# Editing a minibinder against a Catenuloplanes response regulator

The surface this binder covers has three parts: an extended strand, a neighbouring helix with exposed hydrophobic side chains, and loops rich in aspartate. They belong to a DNA-binding response regulator of the OmpR family from Catenuloplanes. All structures and outcomes here are computed, and none has been checked by experiment.

Target sequence: MTTMDVAVEAGTAGASELVVSVRVRLGDQGLTPEAERVIQFLRRIAAHDVPDGDDGVLILDPMARLAMRDGRELPLTRLEFELLHFLARHPKRAFSRRELLDHVWPGEQIGGRTVDVHVRRLRLKAGNAPLVSTLRGFGYRLHPAARVTLA

Starting binder, 94 residues: SPGYRIRQLDLRMPAERFYRGIDPSLPDEARLLLGAIRTAINTFRLLAPYFDPVIVTIYPVDDPDRRVIARRDDDGRLIVIVEEDGRTYRQYVN

Co-folded model of the target and the binder:
Amino acid sequence: MTTMDVAVEAGTAGASELVVSVRVRLGDQGLTPEAERVIQFLRRIAAHDVPDGDDGVLILDPMARLAMRDGRELPLTRLEFELLHFLARHPKRAFSRRELLDHVWPGEQIGGRTVDVHVRRLRLKAGNAPLVSTLRGFGYRLHPAARVTLA
Amino acid sequence: SPGYRIRQLDLRMPAERFYRGIDPSLPDEARLLLGAIRTAINTFRLLAPYFDPVIVTIYPVDDPDRRVIARRDDDGRLIVIVEEDGRTYRQYVN
Repeated sequence: MTTMDVAVEAGTAGASELVVSVRVRLGDQGLTPEAERVIQFLRRIAAHDVPDGDDGVLILDPMARLAMRDGRELPLTRLEFELLHFLARHPKRAFSRRELLDHVWPGEQIGGRTVDVHVRRLRLKAGNAPLVSTLRGFGYRLHPAARVTLA
Repeated sequence: SPGYRIRQLDLRMPAERFYRGIDPSLPDEARLLLGAIRTAINTFRLLAPYFDPVIVTIYPVDDPDRRVIARRDDDGRLIVIVEEDGRTYRQYVN
């Protein structure tokens, strides 16, 4: 059943805002650091007009270190997140493997194959969605069709 | 029995945020409802790995009796509940 036969009249009587109210139970220790990051991500998307990701857009929040798409976290490691975030900050530029090593993981000069491994892992986690484009003989860029928003 | 600490967080959002990605040919009322349902599910899914229970309720500021609720049912399945004018509609989410 994909459709409900109930209408919400959001524009009636000057209704220009909705409340998203969240109730959760805390354990004896209060918020874990991970739970706190998620709460802060919610506050940021509410405050900054960030899409909710249900339309296939991947949302990156570098402060919370969260990647979200279709209402679900994309579980990126630190290194994977840093690579994707760097490419997303330069969506129209291609980078050689050496440039990516130098800019994304300074001090990790173990060779260009490390970049290839992380690109493969990103592609696996992205499924069929385009994220990273390979430029043969040169390196990588954010895929031109990638749908990524920075929060 | 041990006391549970319940936390409530209320986030206000412009209605326009709920129209995004919804078929623009639908009436505004339907678009808002579908957007609210989507947002309730997404918010629930984001929180559920870290909290139990989680209840997400979305309602217009000027009409809090018109609401969308995302929560687990007694079997642990995600359910969406729409309440309006004393009527209740329920749908399980896969």

The binder's first and second strands pair with either side of the target strand, which runs from Glu17 to Arg25. Its second helix lies against target Val38 and Leu42 and reaches the loop around Gly71. Each variant is made from the baseline, the best design so far, and compared with it.

## Tyr4Asp

Imagine a binder that differs from the starting design only by Tyr4Asp. How would its affinity compare?

Prediction: Roughly unchanged. Binder Tyr4 sits in a loop and rests on target Arg25, whereas aspartate finds no lasting partner. The tyrosine's contact appears dispensable, and the baseline stays.

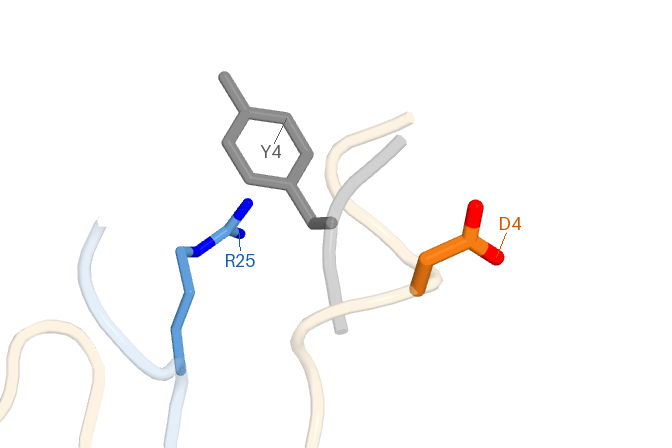
Tyr4Asp beside target Arg25, with the old side chain gray, the new one orange and target residues blue. Each close-up shows one of several predicted models, with close polar atoms joined by dashes; some don't hold up in repeat predictions, and the text doesn't count them.

## Leu11Arg

Is Leu11Arg tolerated without loss of affinity?

Prediction: No, affinity falls. From the binder's first strand, Leu11 packs against target Leu42, Arg43 and Ala46. Arginine keeps the strand pairing and hydrogen bonds to the target helix's backbone, but packs only against Arg43. Those bonds probably cannot repay the lost hydrophobic contact, so leucine stays.

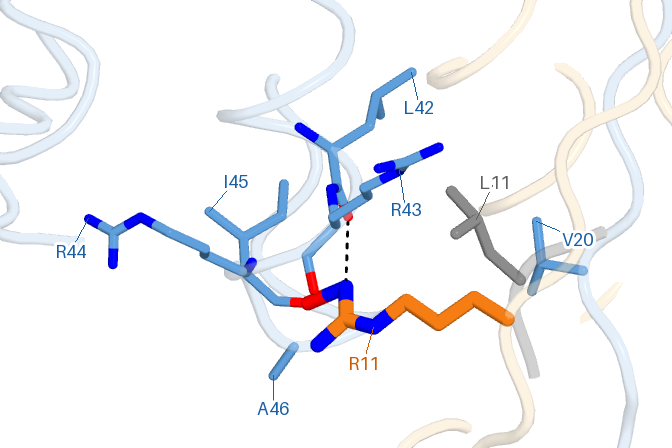
Leu11Arg with target Val20, Leu42, Arg43, Ile45 and Ala46.

## Tyr4Arg

Is the Tyr4Arg version a better binder than the baseline?

Prediction: No, they are on par. Arginine lies against target Arg25 as tyrosine did, despite the like charges. With either charge accepted, binder position 4 looks permissive. The baseline is unchanged.

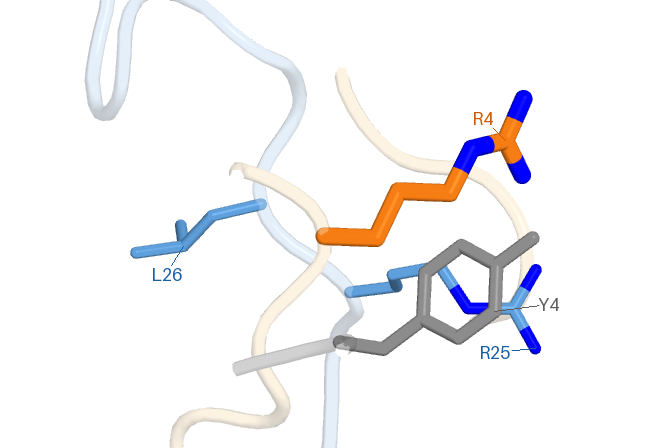
Tyr4Arg beside target Arg25 and Leu26.

## Arg17Tyr + Glu29Ile + Arg45Gln + Leu46Val

Suppose the binder carries Arg17Tyr + Glu29Ile + Arg45Gln + Leu46Val. How would its affinity compare?

Prediction: It is lower. In the binder's first helix, Arg17 hydrogen bonds to the backbone of target Ile45 and Ala46; tyrosine bonds to Asp61 and Ala64 instead. In the second helix, Val46 touches target Pro62 in place of Val38, Leu42 and Met68, Gln45 gives up arginine's position near target Arg72, and position 29 makes no steady contact either way. No single edit can be blamed, and none is kept.

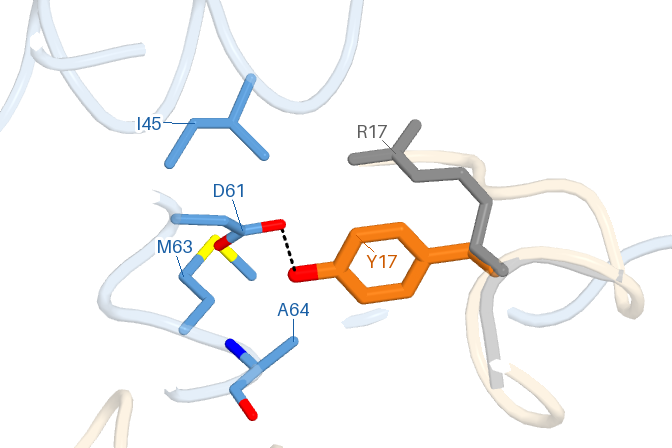
Arg17Tyr with target Ile45, Asp61, Met63 and Ala64, the old binder laid onto the new pose.

## Phe18Tyr + Arg38Phe + Thr39Ile + Ile58Lys

Can the binder take Phe18Tyr + Arg38Phe + Thr39Ile + Ile58Lys without losing affinity?

Prediction: No, the loss is large, and no reliable binding arrangement emerges. In the baseline, binder Phe18 and Ile58 cover target Leu18, with Ile58 also on Val20. Binder Arg38 forms a salt bridge with target Asp54, while Thr39 has no steady contact. Lysine in a hydrophobic patch and the missing salt bridge are both plausible causes. The baseline stays.

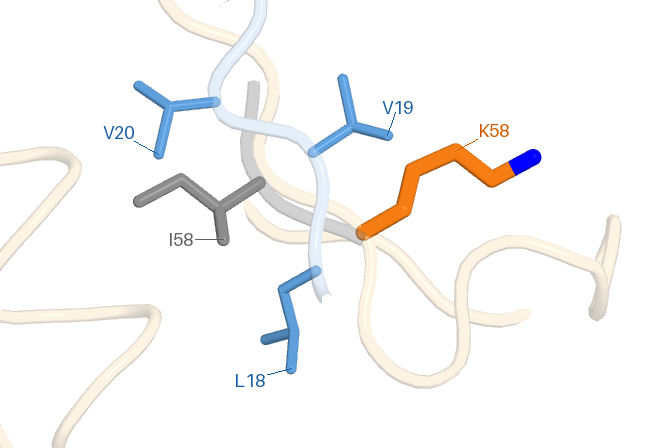
Ile58Lys near target Leu18, Val19 and Val20, the variant laid onto the earlier design's pose.

## Asp10Trp + Leu47Asn + Phe51Gly + Ile58Leu

Does Asp10Trp + Leu47Asn + Phe51Gly + Ile58Leu make a better binder?

Prediction: No, a far poorer one, whose placement on the target is uncertain. Binder Asp10 originally hydrogen bonds to target Ser21, and Ile58 covers Leu18 and Val20. Binder Leu47 meets target Val22 and Leu42, while Phe51 nestles among Val24, Leu26, Leu31, Ala35 and Ile39. Stripping out these last two hydrophobic side chains is probably costly, although their effects are not separated. All four edits are dropped.

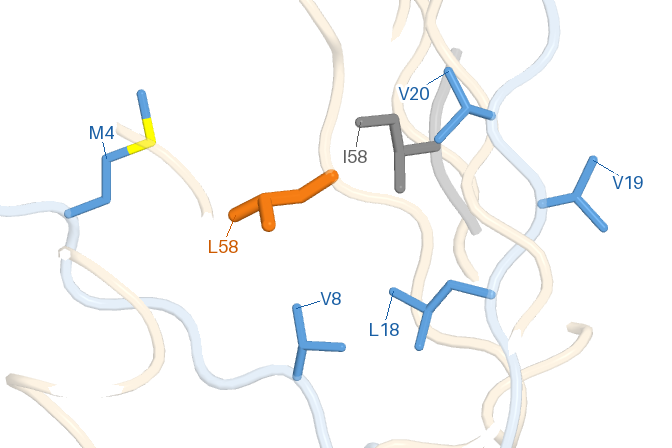
Ile58Leu near target Leu18, Val19 and Val20, the variant laid onto the earlier design's pose.

## Gln91Glu

Picture the baseline with only Gln91Glu added. What happens to affinity?

Prediction: It stays comparable. Gln91, on the binder's fifth strand, touches target Met4, and glutamate lets that contact go. This peripheral interaction seems to count for little, and the baseline remains.

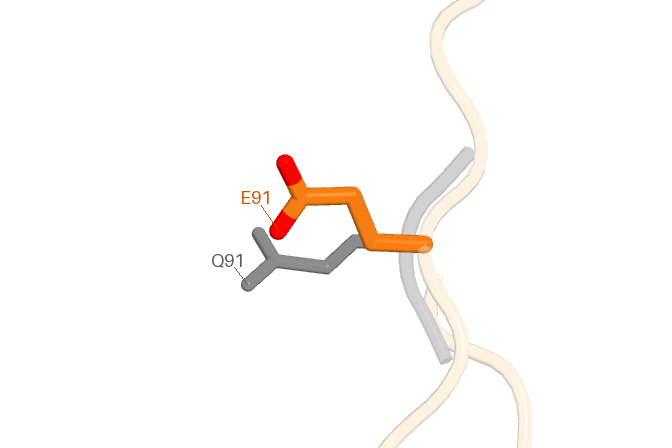
Gln91Glu, with the old binder laid onto the new pose and no target residue close enough to draw.

## Arg7Leu + Asn42Arg + Pro53Glu + Ile58Val

Is Arg7Leu + Asn42Arg + Pro53Glu + Ile58Val tolerated without loss of affinity?

Prediction: Yes, and affinity even improves. On the binder's first strand, Leu7 extends arginine's packing against target Leu26 to include Val24 and Leu31. On the second helix, Arg42 keeps asparagine's contact with target Gly71 and adds salt bridges to Asp55 and Asp70.

On the second strand, Glu53 retains proline's backbone bond to target Arg25 and adds a salt bridge, while Val58 still covers target Leu18 and Val20. Better hydrophobic and charge matching could both contribute, but the credit belongs to the set. This becomes the baseline.

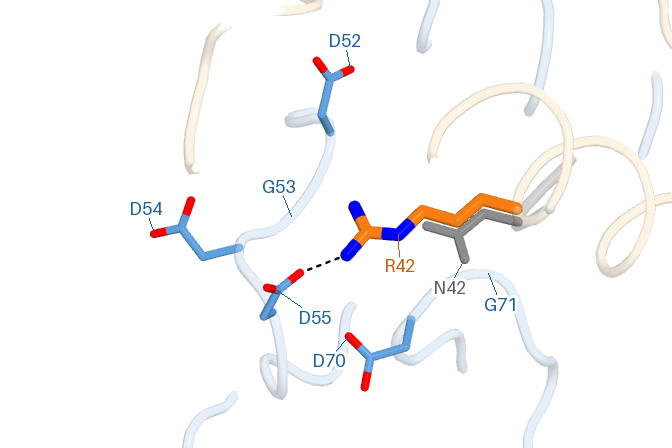
Asn42Arg beside the target loops containing Asp54, Asp55, Asp70 and Gly71.

## Leu78Phe

Would the Leu78Phe version bind better than the new baseline?

Prediction: No, the two are level. Position 78 lies on the binder's fourth strand, where neither side chain makes steady contact with the target. The edit is not carried forward.

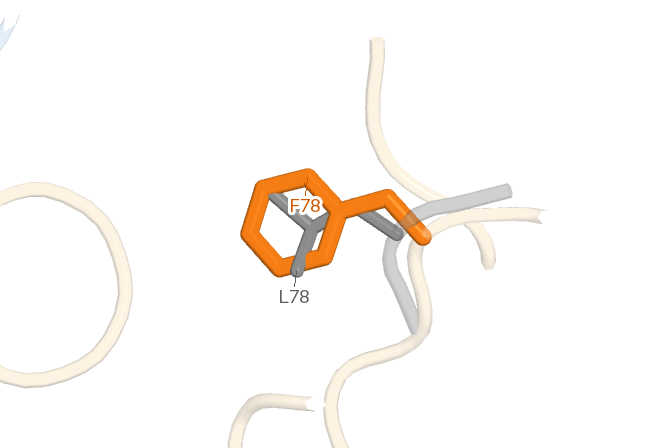
Leu78Phe, with no target residue close enough to draw.

## Leu46Ala

Imagine changing only Leu46Ala. How would affinity compare?

Prediction: It is much higher. On the binder's second helix, Leu46 packs against target Val38, Phe41, Leu42 and Met68. Alanine keeps just the Met68 contact and the backbone hydrogen bond to Gly71. Elsewhere, binder Leu11 gains contact with target Arg43, Arg20 pairs with target Asp49, and Arg38 bonds to the backbone of target Gly53.

A smaller side chain may let the two proteins settle together more comfortably. Valine here came with three other edits, so it says little about size alone. Leu46Ala joins the baseline.

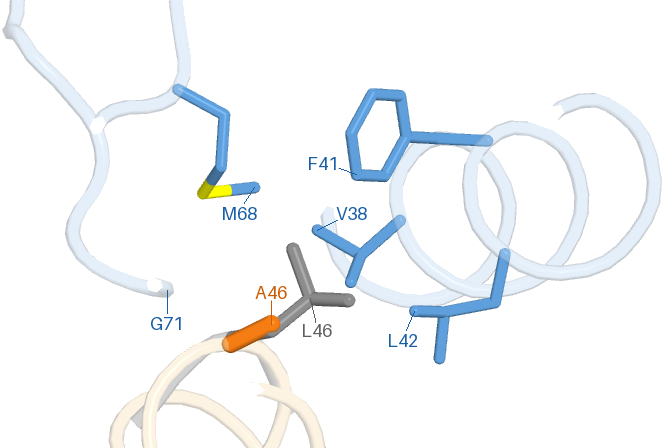
Leu46Ala among target Val38, Phe41, Leu42, Met68 and Gly71.

## Arg45Ile

Does affinity survive Arg45Ile?

Prediction: No, it drops sharply. Binder Arg45 lies against target Gly71 and Arg72, and isoleucine keeps both contacts while removing a like-charge pairing. However, binder Arg38 and Arg42 lose hydrogen bonds to the backbone of target Gly53 and Asp54. Arg45 may help position the helix against these acidic loops, and it stays.

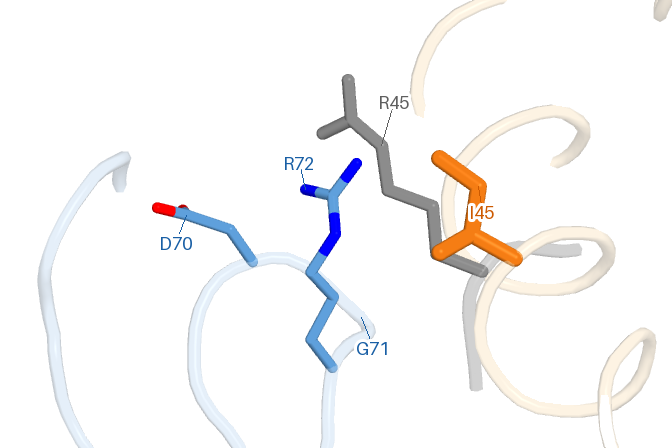
Arg45Ile beside target Asp70, Gly71 and Arg72.

## Arg17Met

Is the Arg17Met version the better binder?

Prediction: No, it is much poorer. Binder Arg17 hydrogen bonds to the backbone of target Ile45 and Ala46 and forms a salt bridge with Asp49. Methionine merely packs against Ile45 and His48, and binder Arg20 loses its own bridge to Asp49. The end of the target helix seems to favor a positively charged hydrogen bond donor, so arginine is retained.

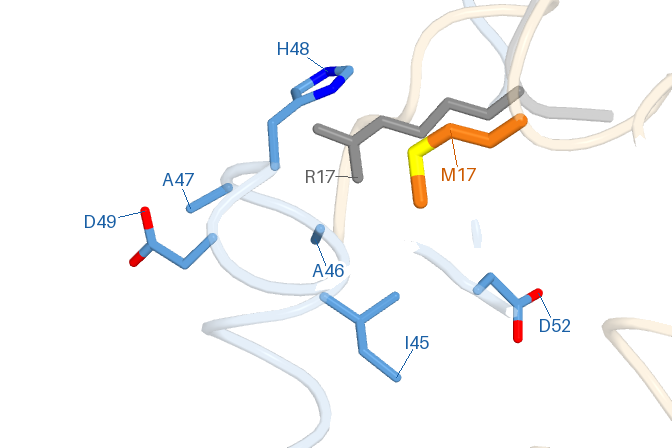
Arg17Met with target Ile45, Ala46, His48 and Asp49.

## Val58Ile

Suppose the only change is Val58Ile, restoring the starting residue. How would affinity compare?

Prediction: It is much lower. In this baseline, binder Val58 packs against target Val20, and isoleucine reaches Leu18 as well. Binder Arg38 meanwhile loses its bond to target Gly53. The contacts do not readily explain so large a drop, though the extra bulk may crowd the paired strands. Valine stays.

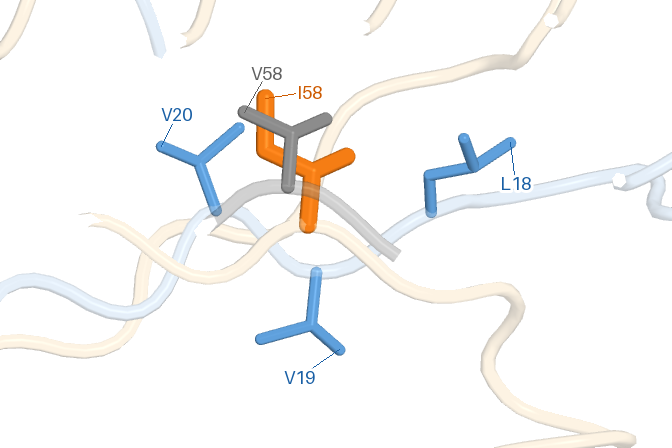
Val58Ile against target Leu18, Val19 and Val20.

## Ala30Glu

Is Ala30Glu tolerated with affinity intact?

Prediction: No, affinity declines. Neither side chain at this position in the binder's second helix holds a steady contact with the target, so the contacts leave the result unexplained. Alanine is kept.

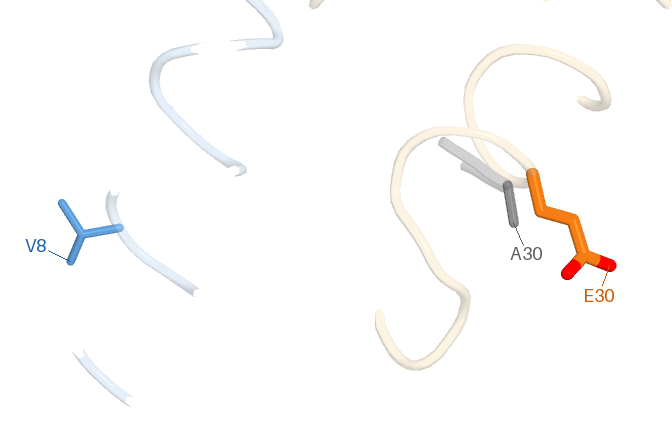
Ala30Glu with target Val8.

## Pro14Asn + Ala15Gln + Leu47Thr + Tyr59Phe

Does Pro14Asn + Ala15Gln + Leu47Thr + Tyr59Phe give a better binder?

Prediction: No, a poorer one. Binder position 14 only grazes the target with either residue, Gln15 adds target Leu18 to alanine's Ser16 contact, and Phe59 preserves tyrosine's contacts with target Val19. Thr47, however, only brushes target Val22 and Leu42, where leucine packed against both. That loss is a likely cause, though it is not tested alone. The baseline stands.

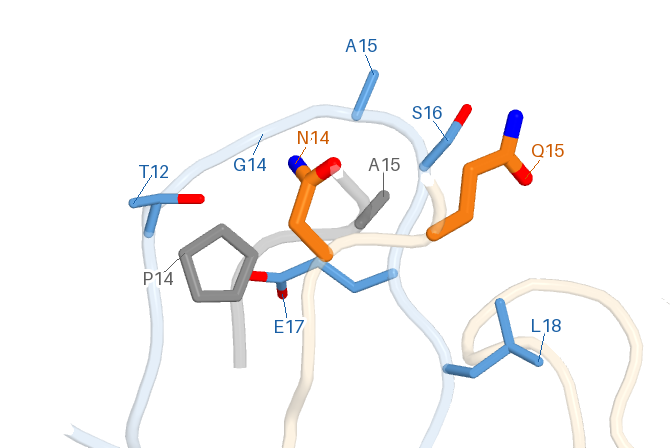
Ala15Gln and Pro14Asn near target Thr12, Ser16, Glu17 and Leu18.

## Tyr4Phe + Ala30Ile + Leu33Ile + Phe51Ile

Imagine a version with Tyr4Phe + Ala30Ile + Leu33Ile + Phe51Ile. Where would its affinity fall?

Prediction: Far below the baseline's, with the binder shifting on the target. Binder Phe4 still rests on target Arg25, Ile30 stays out of steady contact, and Ile33 just brushes target Met4. Binder Phe51 spans target Val24, Leu31 and Ala35, but isoleucine reaches only Val24. An underfilled hydrophobic site could contribute, although the edits cannot be disentangled. None is adopted.

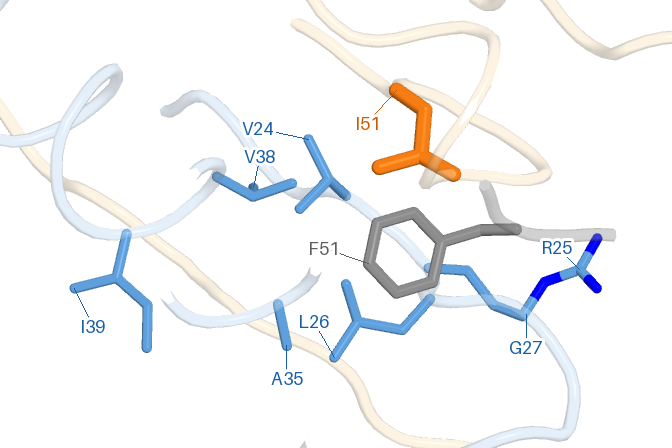
Phe51Ile near target Val24, Leu26, Ala35, Val38 and Ile39.

## Leu9Ile + Arg12Tyr + Ala30Arg + Val58Ile

Can the binder accept Leu9Ile + Arg12Tyr + Ala30Arg + Val58Ile at no cost in affinity?

Prediction: No, affinity falls steeply and the binder moves. On its first strand, Ile9 packs against target Ile39 in place of Arg43, and Tyr12 trades a salt bridge with target Glu17 for contact with Val19. Binder Arg30 finds no steady partner, while Ile58 again adds target Leu18. Val58Ile alone already brings a large predicted loss, so the others' share is unclear. The baseline holds.

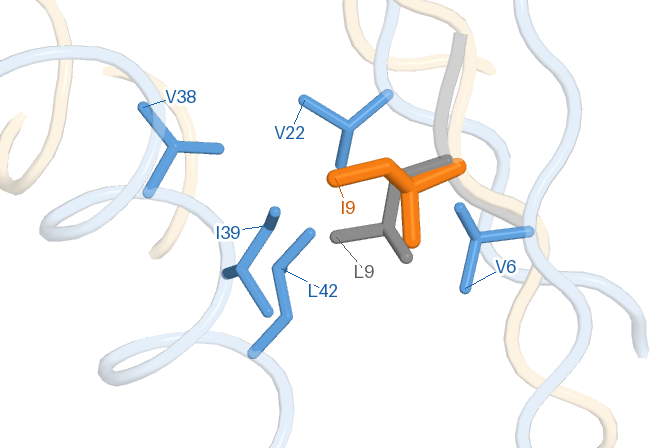
Leu9Ile near target Val22, Val38, Ile39 and Leu42, the old binder laid onto the new pose.

## Arg45Leu

Is the Arg45Leu version a better binder than the baseline?

Prediction: No, it is far poorer. Leucine keeps arginine's contact with target Gly71 but loses Arg72. As with isoleucine, binder Arg38 and Arg42 lose their bonds to target Gly53 and Asp54, and here the bridge from binder Arg20 to target Asp49 goes too. Both hydrophobic replacements suggest that Arg45 supports the surrounding polar contacts, and it is retained.

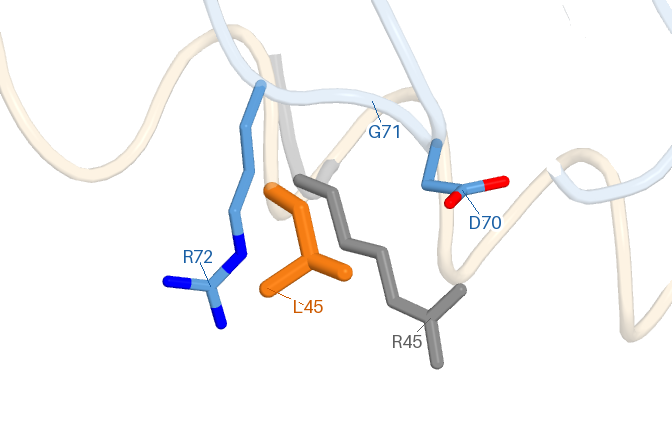
Arg45Leu beside target Asp70, Gly71 and Arg72.

## What this target wants from a binder

The best design carries Arg7Leu + Asn42Arg + Leu46Ala + Pro53Glu + Ile58Val. It has a confidently modelled interface and is predicted to bind far better than the starting design.

Final sequence: SPGYRILQLDLRMPAERFYRGIDPSLPDEARLLLGAIRTAIRTFRALAPYFDEVIVTVYPVDDPDRRVIARRDDDGRLIVIVEEDGRTYRQYVN

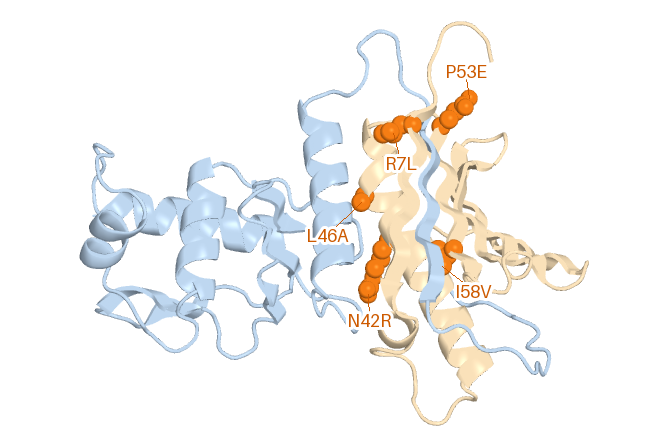
The whole final complex, with the target pale blue, the binder pale orange and side chains that differ from the start as orange spheres.

The predictions favor two binder strands flanking the target strand, supported by hydrophobic side chains of suitable size. Binder Leu11 covers the target helix around Leu42 and Ala46. Leu7, Leu47 and Phe51 cover the patch around target Val22, Val24 and Leu31, although evidence for these three comes only from combined edits. Smaller residues are preferred at two binder positions: alanine over leucine at 46, and valine over isoleucine at 58.

Around the target's acidic loops, the predictions favor arginine. Binder Arg17 reaches the helix end and Asp49, and Arg45 is preferred despite its closeness to target Arg72. Binder Arg42, paired with target Asp55 and Asp70, and Glu53, paired with target Arg25, fit the same charge matching but are never tested alone.

Binder positions 4, 78 and 91 accept the substitutions tried with little predicted effect. The changes to avoid are arginine at 11, glutamate at 30, hydrophobic replacements for Arg17 or Arg45, and a return to the larger side chains at 46 and 58.